# Mutating a nanobody against a DUF2116 Zn-ribbon protein

The surface this nanobody covers is made mostly of strands and loops, where aromatic side chains lie among polar and positively charged ones. It belongs to a DUF2116 family Zn-ribbon domain-containing protein from a Bacteroidales bacterium. All structures and binding outcomes here are computed rather than measured.

Target sequence: MYKPINPEHQNSHCLECGEPIYGRADKKFCNSGCRNSFHAHLRSEGRQKKHITLNLLAANYGILENLLRIQKTSCPMDSLLDMGFRPEYVTHTAEKRGRHTEYRCFDIAYYISAAKIFNLHRV

Starting nanobody: QVQLQESGGGLVQPGGSLRLSCAASGDISSLLSLGWYRQSPGKQRELVATILDDGTTEHVYSVKGRFTISRENAKNAWYLQMNSLKPEDTGVYYCHADFEDNTDSWGQGTQVTVSS

Here is the predicted structure of the unmutated complex.
């Protein structure tokens, strides 16, 4: 059975498998299997992105919590980076009067200077 | 070597007031912050209030509105004004100074006891 080879009459390709689809112009998937797989991939990508950020925040919290356990109120930034601290991952910032910004990782707060974090404490 | 000395602790009734002082000797030109900490029996030392080199102040929730940290103009002295004192405020109070380099200083502490 010969079928038309004009791609414009096919109008689209399946969003999941990439194969040509035939039928209504608004059809986006070959079948319900491809549709279900496509949406499952989208959900999995969303979970992965959240998981990555949450893990980085948890790792930062663990580093800060260990410093508090040994009663440190400050730590050189180079030392923190060597421990795996990622200063760009915070849960809250608050602009203060003057030149300082308060940072928080959950219930732990601190400030950053060029050389270190300081005033590390629980809120 | 900066040295800190606290004064002004003592015994006071609930609802009373005390003013703690912290005096620094030495060069404080690289100071980032001065904080007041307290240590209650059986607990870790905890921040009470801090004042940064730009004048920004922070007070922990349990003392906000009752305690005020301040710095004496043109001097190496800081204060913690403590009003409406509660038995829960009992402890040893320390001042702590932190500097741009990796140095810091603690005072020896002053006892505050709030009891009838």

Numbering runs sequentially along each chain, without an antibody scheme. Every mutation is in the binder, and each variant is built on the running best, initially the starting nanobody.

## D53->Y

D53 in CDR2 forms a salt bridge with target R99 and a hydrogen bond to target H100. What is the expected affinity change with tyrosine here?

Result: A decrease. No reliable pose emerges, but losing the charge that complements target R99 is a plausible cause.

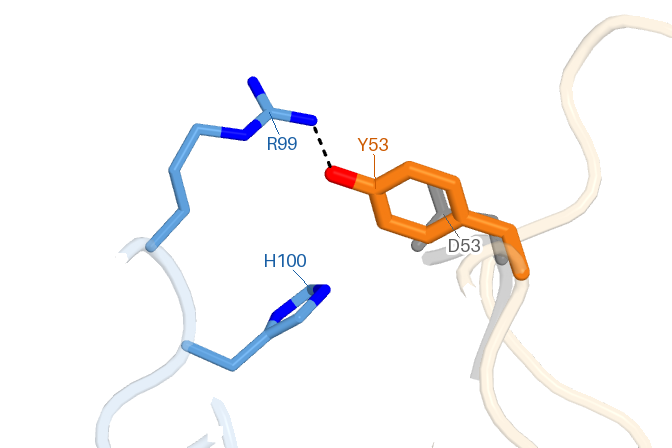
D53->Y beside target R99 and H100, with the old side chain gray, the new one orange and target residues blue. Dashes in these pictures mark polar contacts in a single prediction; a bond that most other predictions lack is treated as absent in the text.

## L52->M and D53->Y

The same tyrosine comes with a mutation of L52, which rests against target H100 and Y111. Is this variant predicted to hold on as well as before?

Result: No, far less well, and its placement is uncertain. The drop exceeds that of D53->Y alone, suggesting that flexible methionine fits these rings less well than leucine.

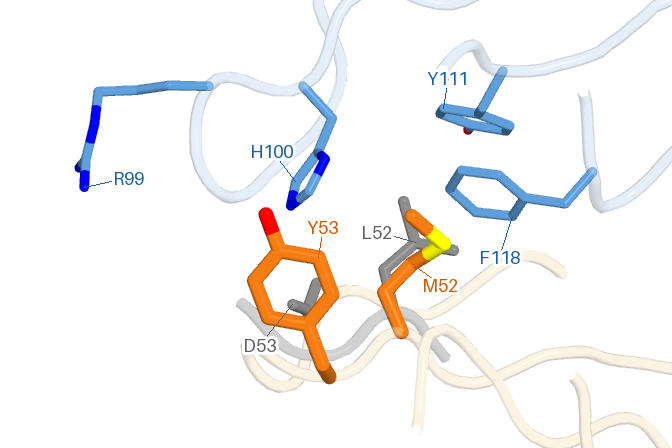
L52->M and D53->Y with target R99, H100, Y111 and F118.

## L32->G and N102->K

L32 in CDR1 lies against target S113 and F118, while binder N102 in CDR3 grazes target P76 and K116. Do glycine and lysine make a better or a worse binder?

Result: A far worse one, by prediction, with no dependable pose. Glycine removes a hydrophobic side chain and lysine may repel target K116, so either could be responsible.

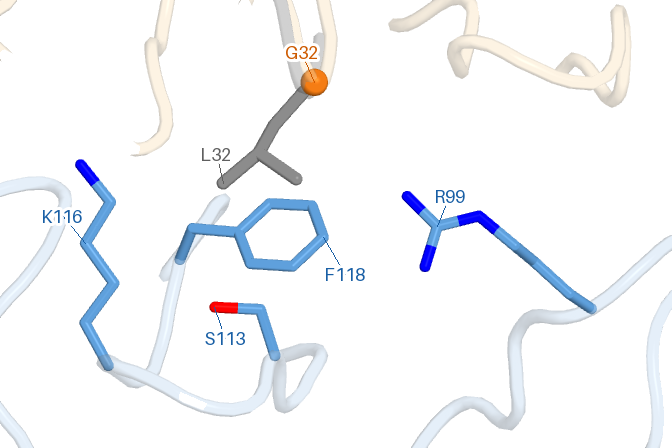
L32->G, laid onto the earlier design's pose, with target R99, S113, K116 and F118.

## D54->L and G55->E

In CDR2, D54 touches target G98 and H100 and hydrogen-bonds to the backbone of target R99; G55 has no lasting contact. Does the binder become less sticky with these mutations?

Result: Yes, it is modelled as less sticky. Neither new residue engages the target, and binder D53 loses its bond to target H100. Other contacts come and go, but a loosened CDR2 may outweigh the gains.

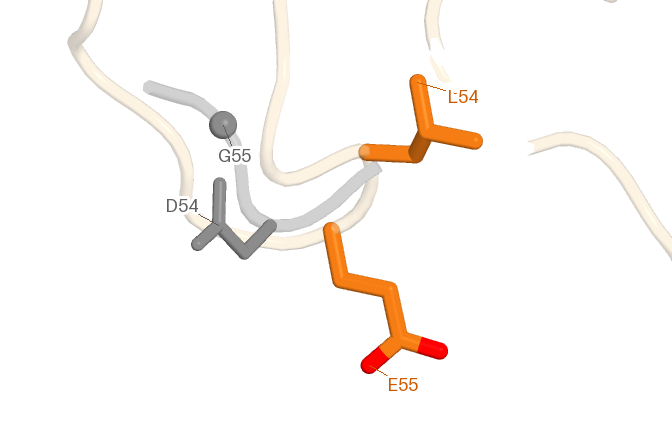
D54->L and G55->E, with the old binder laid onto the new pose.

## L34->I and D104->E

Neither L34 in CDR1 nor D104 in CDR3 touches the target consistently. Does this conservative pair raise, lower or preserve binding?

Result: It roughly preserves predicted binding. I34 makes no stable contact and the longer E104 only brushes target T73. The starting nanobody remains the running best.

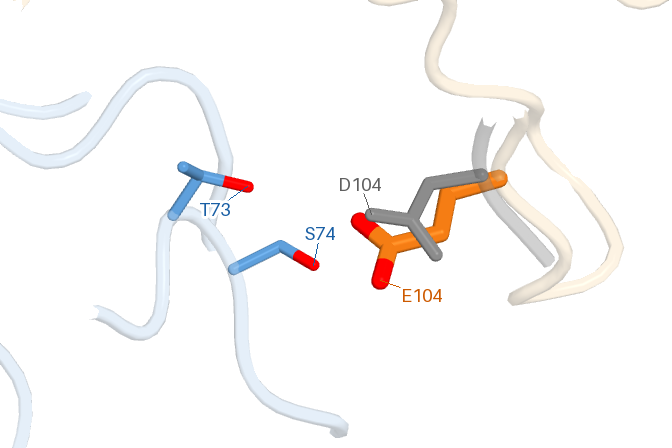
D104->E near target T73 and S74.

## D98->Y

D98 in CDR3 hydrogen-bonds to target S74 and forms a salt bridge with target K116. Were the binder to carry tyrosine here, how would it fare against the running best?

Result: Likely far worse. The pose is unresolved, but a bulky neutral ring cannot replace the salt bridge and may crowd the site.

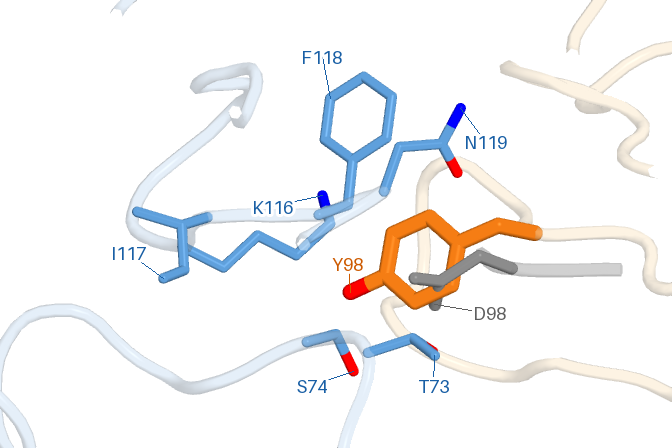
D98->Y among target residues including S74, K116 and F118.

## S33->Y

S33 in CDR1 sits against target F118. What affinity change is expected from tyrosine?

Result: A decrease. Y33 touches target F118 and N119 and hydrogen-bonds to target T73. Binder E100 trades its salt bridge with target R99 for bonds to target S113 and A114. These contacts do not readily explain the decline.

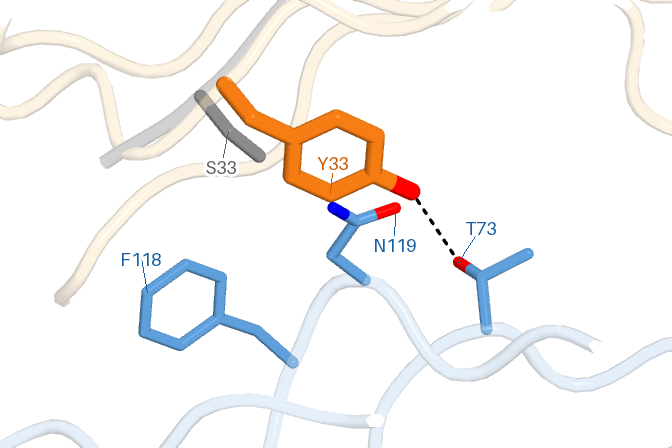
S33->Y with target T73, F118 and N119.

## L32->F and D101->A

L32 contacts target S113 and F118, whereas D101 in CDR3 has no regular partner. Does this variant still grip the target as well?

Result: No, its predicted grip is far weaker, with no trustworthy pose. Phenylalanine may be too large for the leucine's place, though its effect is not isolated.

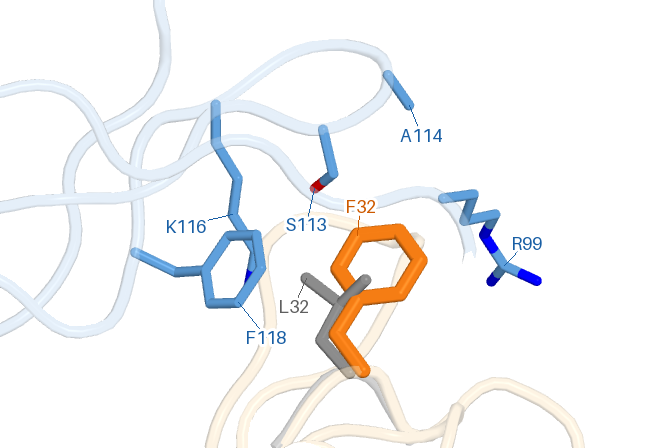
L32->F among target residues including S113, K116 and F118.

## D101->I

D101, with no stable target contact, now changes alone to a branched hydrophobic residue. Is the binder better or worse for it?

Result: Better, as computed, and this becomes the running best. I101 makes no lasting contact either, but neighboring E100 leaves target R99, hydrogen-bonds to target S113 and the A114 backbone, and settles against A114. Isoleucine may act indirectly by shaping CDR3.

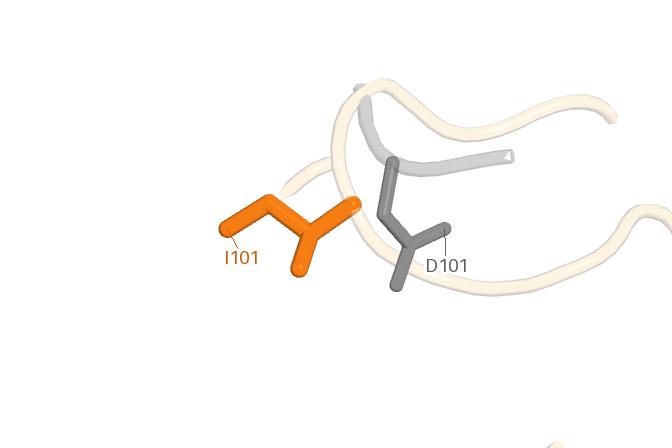
D101->I in the binder.

## T57->E and I101->D

Neither T57 in CDR2 nor the new I101 engages the target steadily. With both made acidic, does the binder become less sticky?

Result: Yes, less sticky in the prediction. Neither acid finds a partner, and binder E100 loses its packing against target A114 and its bond to the target A115 backbone. This fits a supporting role for I101, although T57->E may contribute.

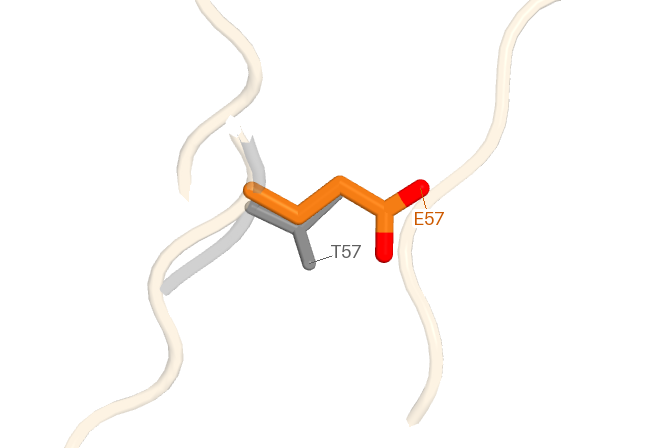
T57->E in the binder.

## S33->P and H96->Y

S33 touches target F118, and binder H96 in CDR3 leans on target T73. Is binding raised, lowered or preserved?

Result: Predicted binding is sharply lowered, and no clear pose emerges. Proline could distort CDR1, or the larger tyrosine could crowd target T73.

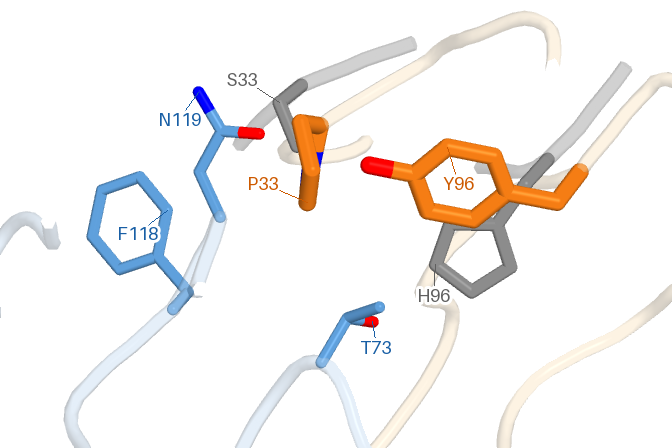
S33->P and H96->Y with target T73, F118 and N119.

## E58->H and D98->F

E58 in CDR2 pairs with target K96, close to the like charge of target E102. D98 bonds to target S74 and K116. How would a binder with both acids replaced compare with the running best?

Result: Likely far worse. Its placement is uncertain, but giving up the salt bridges to both lysines is a reasonable explanation.

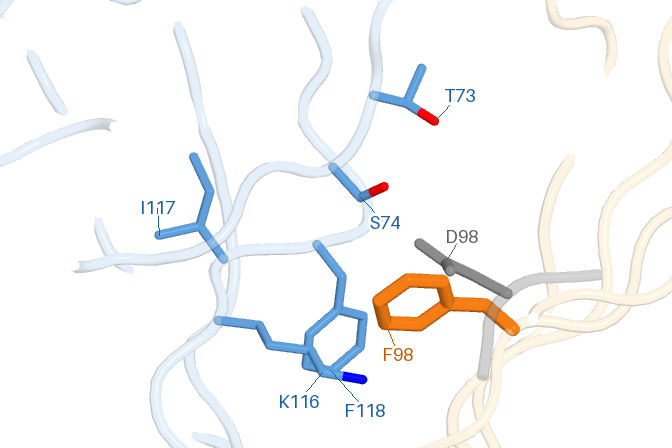
D98->F among target residues including S74, K116 and F118.

## S33->N and G55->D

S33 rests on target F118, and G55 just skims target R97. What is the expected affinity change?

Result: An increase, and both mutations join I101 in the running best. N33 keeps the contact with target F118 and hydrogen-bonds to target N119, which loses its bond to binder T50. D55 has no steady partner, so the new amide is the likelier contributor, though the pair changes together.

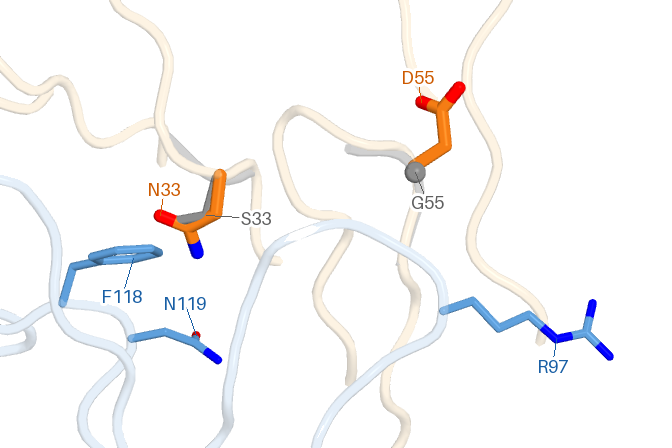
S33->N and G55->D with target R97, F118 and N119.

## D98->F and E100->N

D98 bonds to target S74 and K116, while binder E100 bonds to target S113 and the backbone of A114 and A115. Does the variant hold on as well as before?

Result: No, it is predicted to hold on far less well. No pose is reliable, but removing both carboxylates probably undoes much of CDR3's polar attachment.

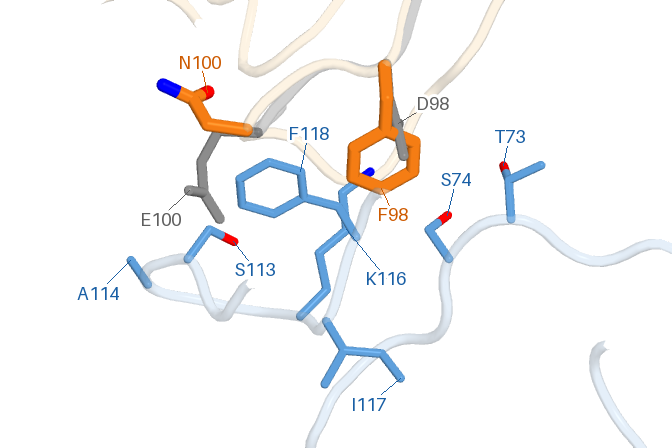
D98->F and E100->N, laid onto the earlier design's pose, near target S74, S113, A114 and K116.

## L32->F and L52->I

L32 meets target S113 and F118, and L52 meets target H100 and Y111. Do other hydrophobic shapes make a better or a worse binder?

Result: A far worse predicted binder, without a convincing pose. Both positions stay nonpolar, so shape probably matters at one or both.

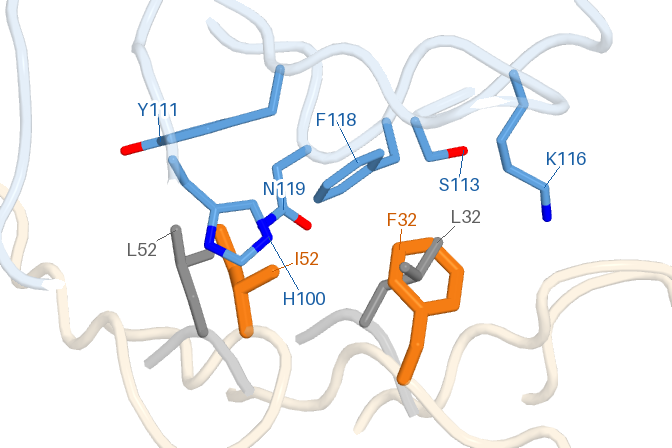
L32->F and L52->I near target H100, Y111, S113 and F118.

## E58->S and D104->E

E58, still near target E102, now hydrogen-bonds to target Y111 as well as pairing with target K96. D104 grazes target T73. Does this variant become less sticky?

Result: Yes, its computed stickiness falls. E104 gains a hydrogen bond to target T73, but S58 has no stable contact and binder N33 loses its bond to target N119. Short, neutral serine seems unable to do the glutamate's job.

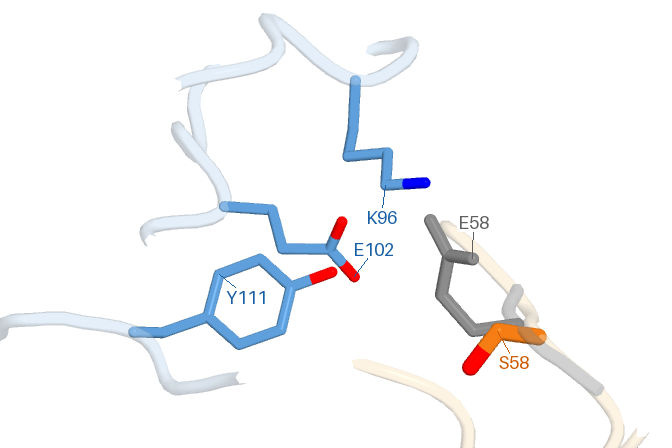
E58->S with target K96, E102 and Y111.

## L32->Y and E100->V

L32 lies against target S113 and F118, and binder E100 bonds along the target loop from S113 to A115. Do these mutations raise, lower or preserve binding?

Result: They greatly lower predicted binding and leave the pose in doubt. Valine's side chain cannot form hydrogen bonds, and tyrosine may overfill the leucine's space.

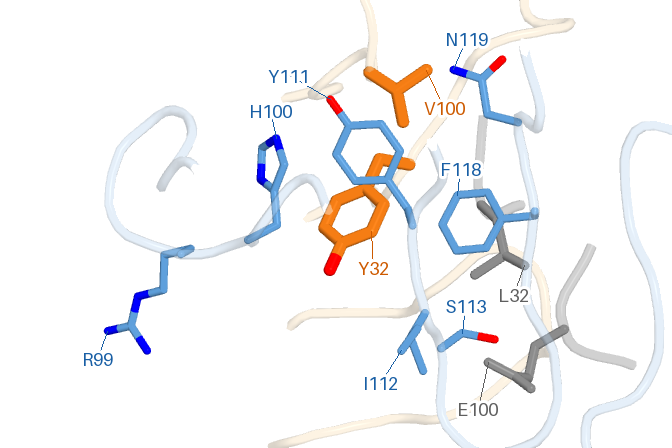
L32->Y and E100->V near target R99, Y111, S113 and F118.

## N33->S and D104->E

N33 touches target F118 and bonds to target N119, while D104 only brushes target T73. With serine restored and the acid lengthened, how would the binder fare?

Result: Likely worse than the running best. E104 again bonds to target T73, but S33 keeps only the contact with target F118. Since D104->E appears in an earlier neutral pair, the lost asparagine bond is the more probable cause.

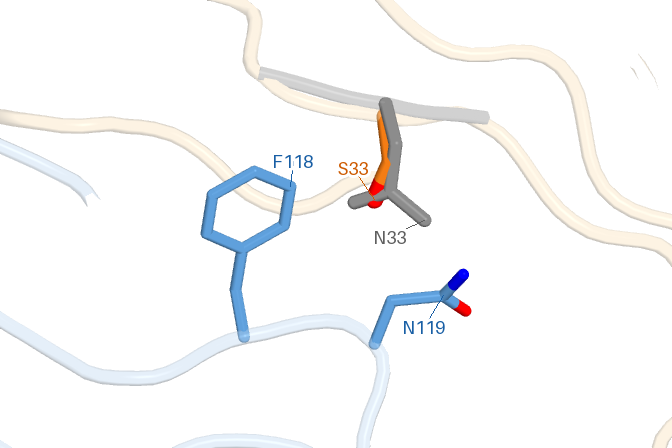
N33->S with target F118 and N119.

## The design carrying S33->N, G55->D and D101->I

The overall best design carries these three mutations. It is predicted to bind far better than the start, with a confidently modelled interface.

Final sequence: QVQLQESGGGLVQPGGSLRLSCAASGDISSLLNLGWYRQSPGKQRELVATILDDDTTEHVYSVKGRFTISRENAKNAWYLQMNSLKPEDTGVYYCHADFEINTDSWGQGTQVTVSS

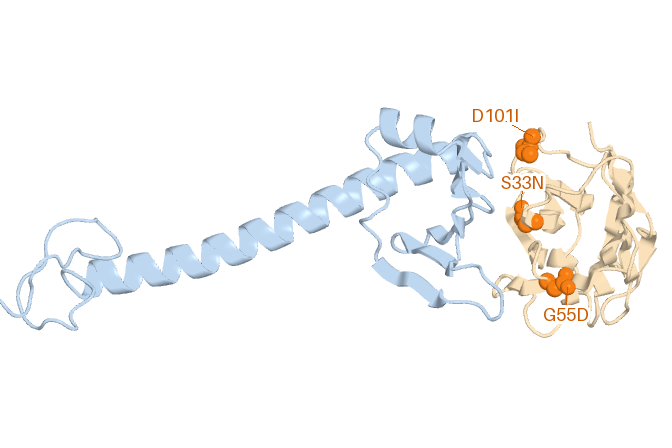
The whole final complex, with the target pale blue, the binder pale orange and the side chains of S33->N, G55->D and D101->I as orange spheres.

## What this target wants from a binder

The predictions favor acidic side chains with specific partners. In CDR3, D98 serves target S74 and K116, and E100 holds the target loop from S113 to A115. In CDR2, D53 and D54 bond to target H100 and the R99 backbone, and E58 to target K96 and Y111. Among these, only D53 and D98 are tested alone.

They also favor leucine at binder positions 32 and 52, against target F118 and Y111 respectively. A modest polar side chain such as asparagine appears to suit position 33, within reach of target N119. Isoleucine at 101 is preferred to aspartate, apparently because it helps position binder E100.

The changes to avoid, by these predictions, are neutralizing the paired acids, reshaping the two leucines, and placing bulky rings at binder positions 32, 33, 53 or 98. As S33->Y shows, extra contacts alone do not ensure better predicted binding.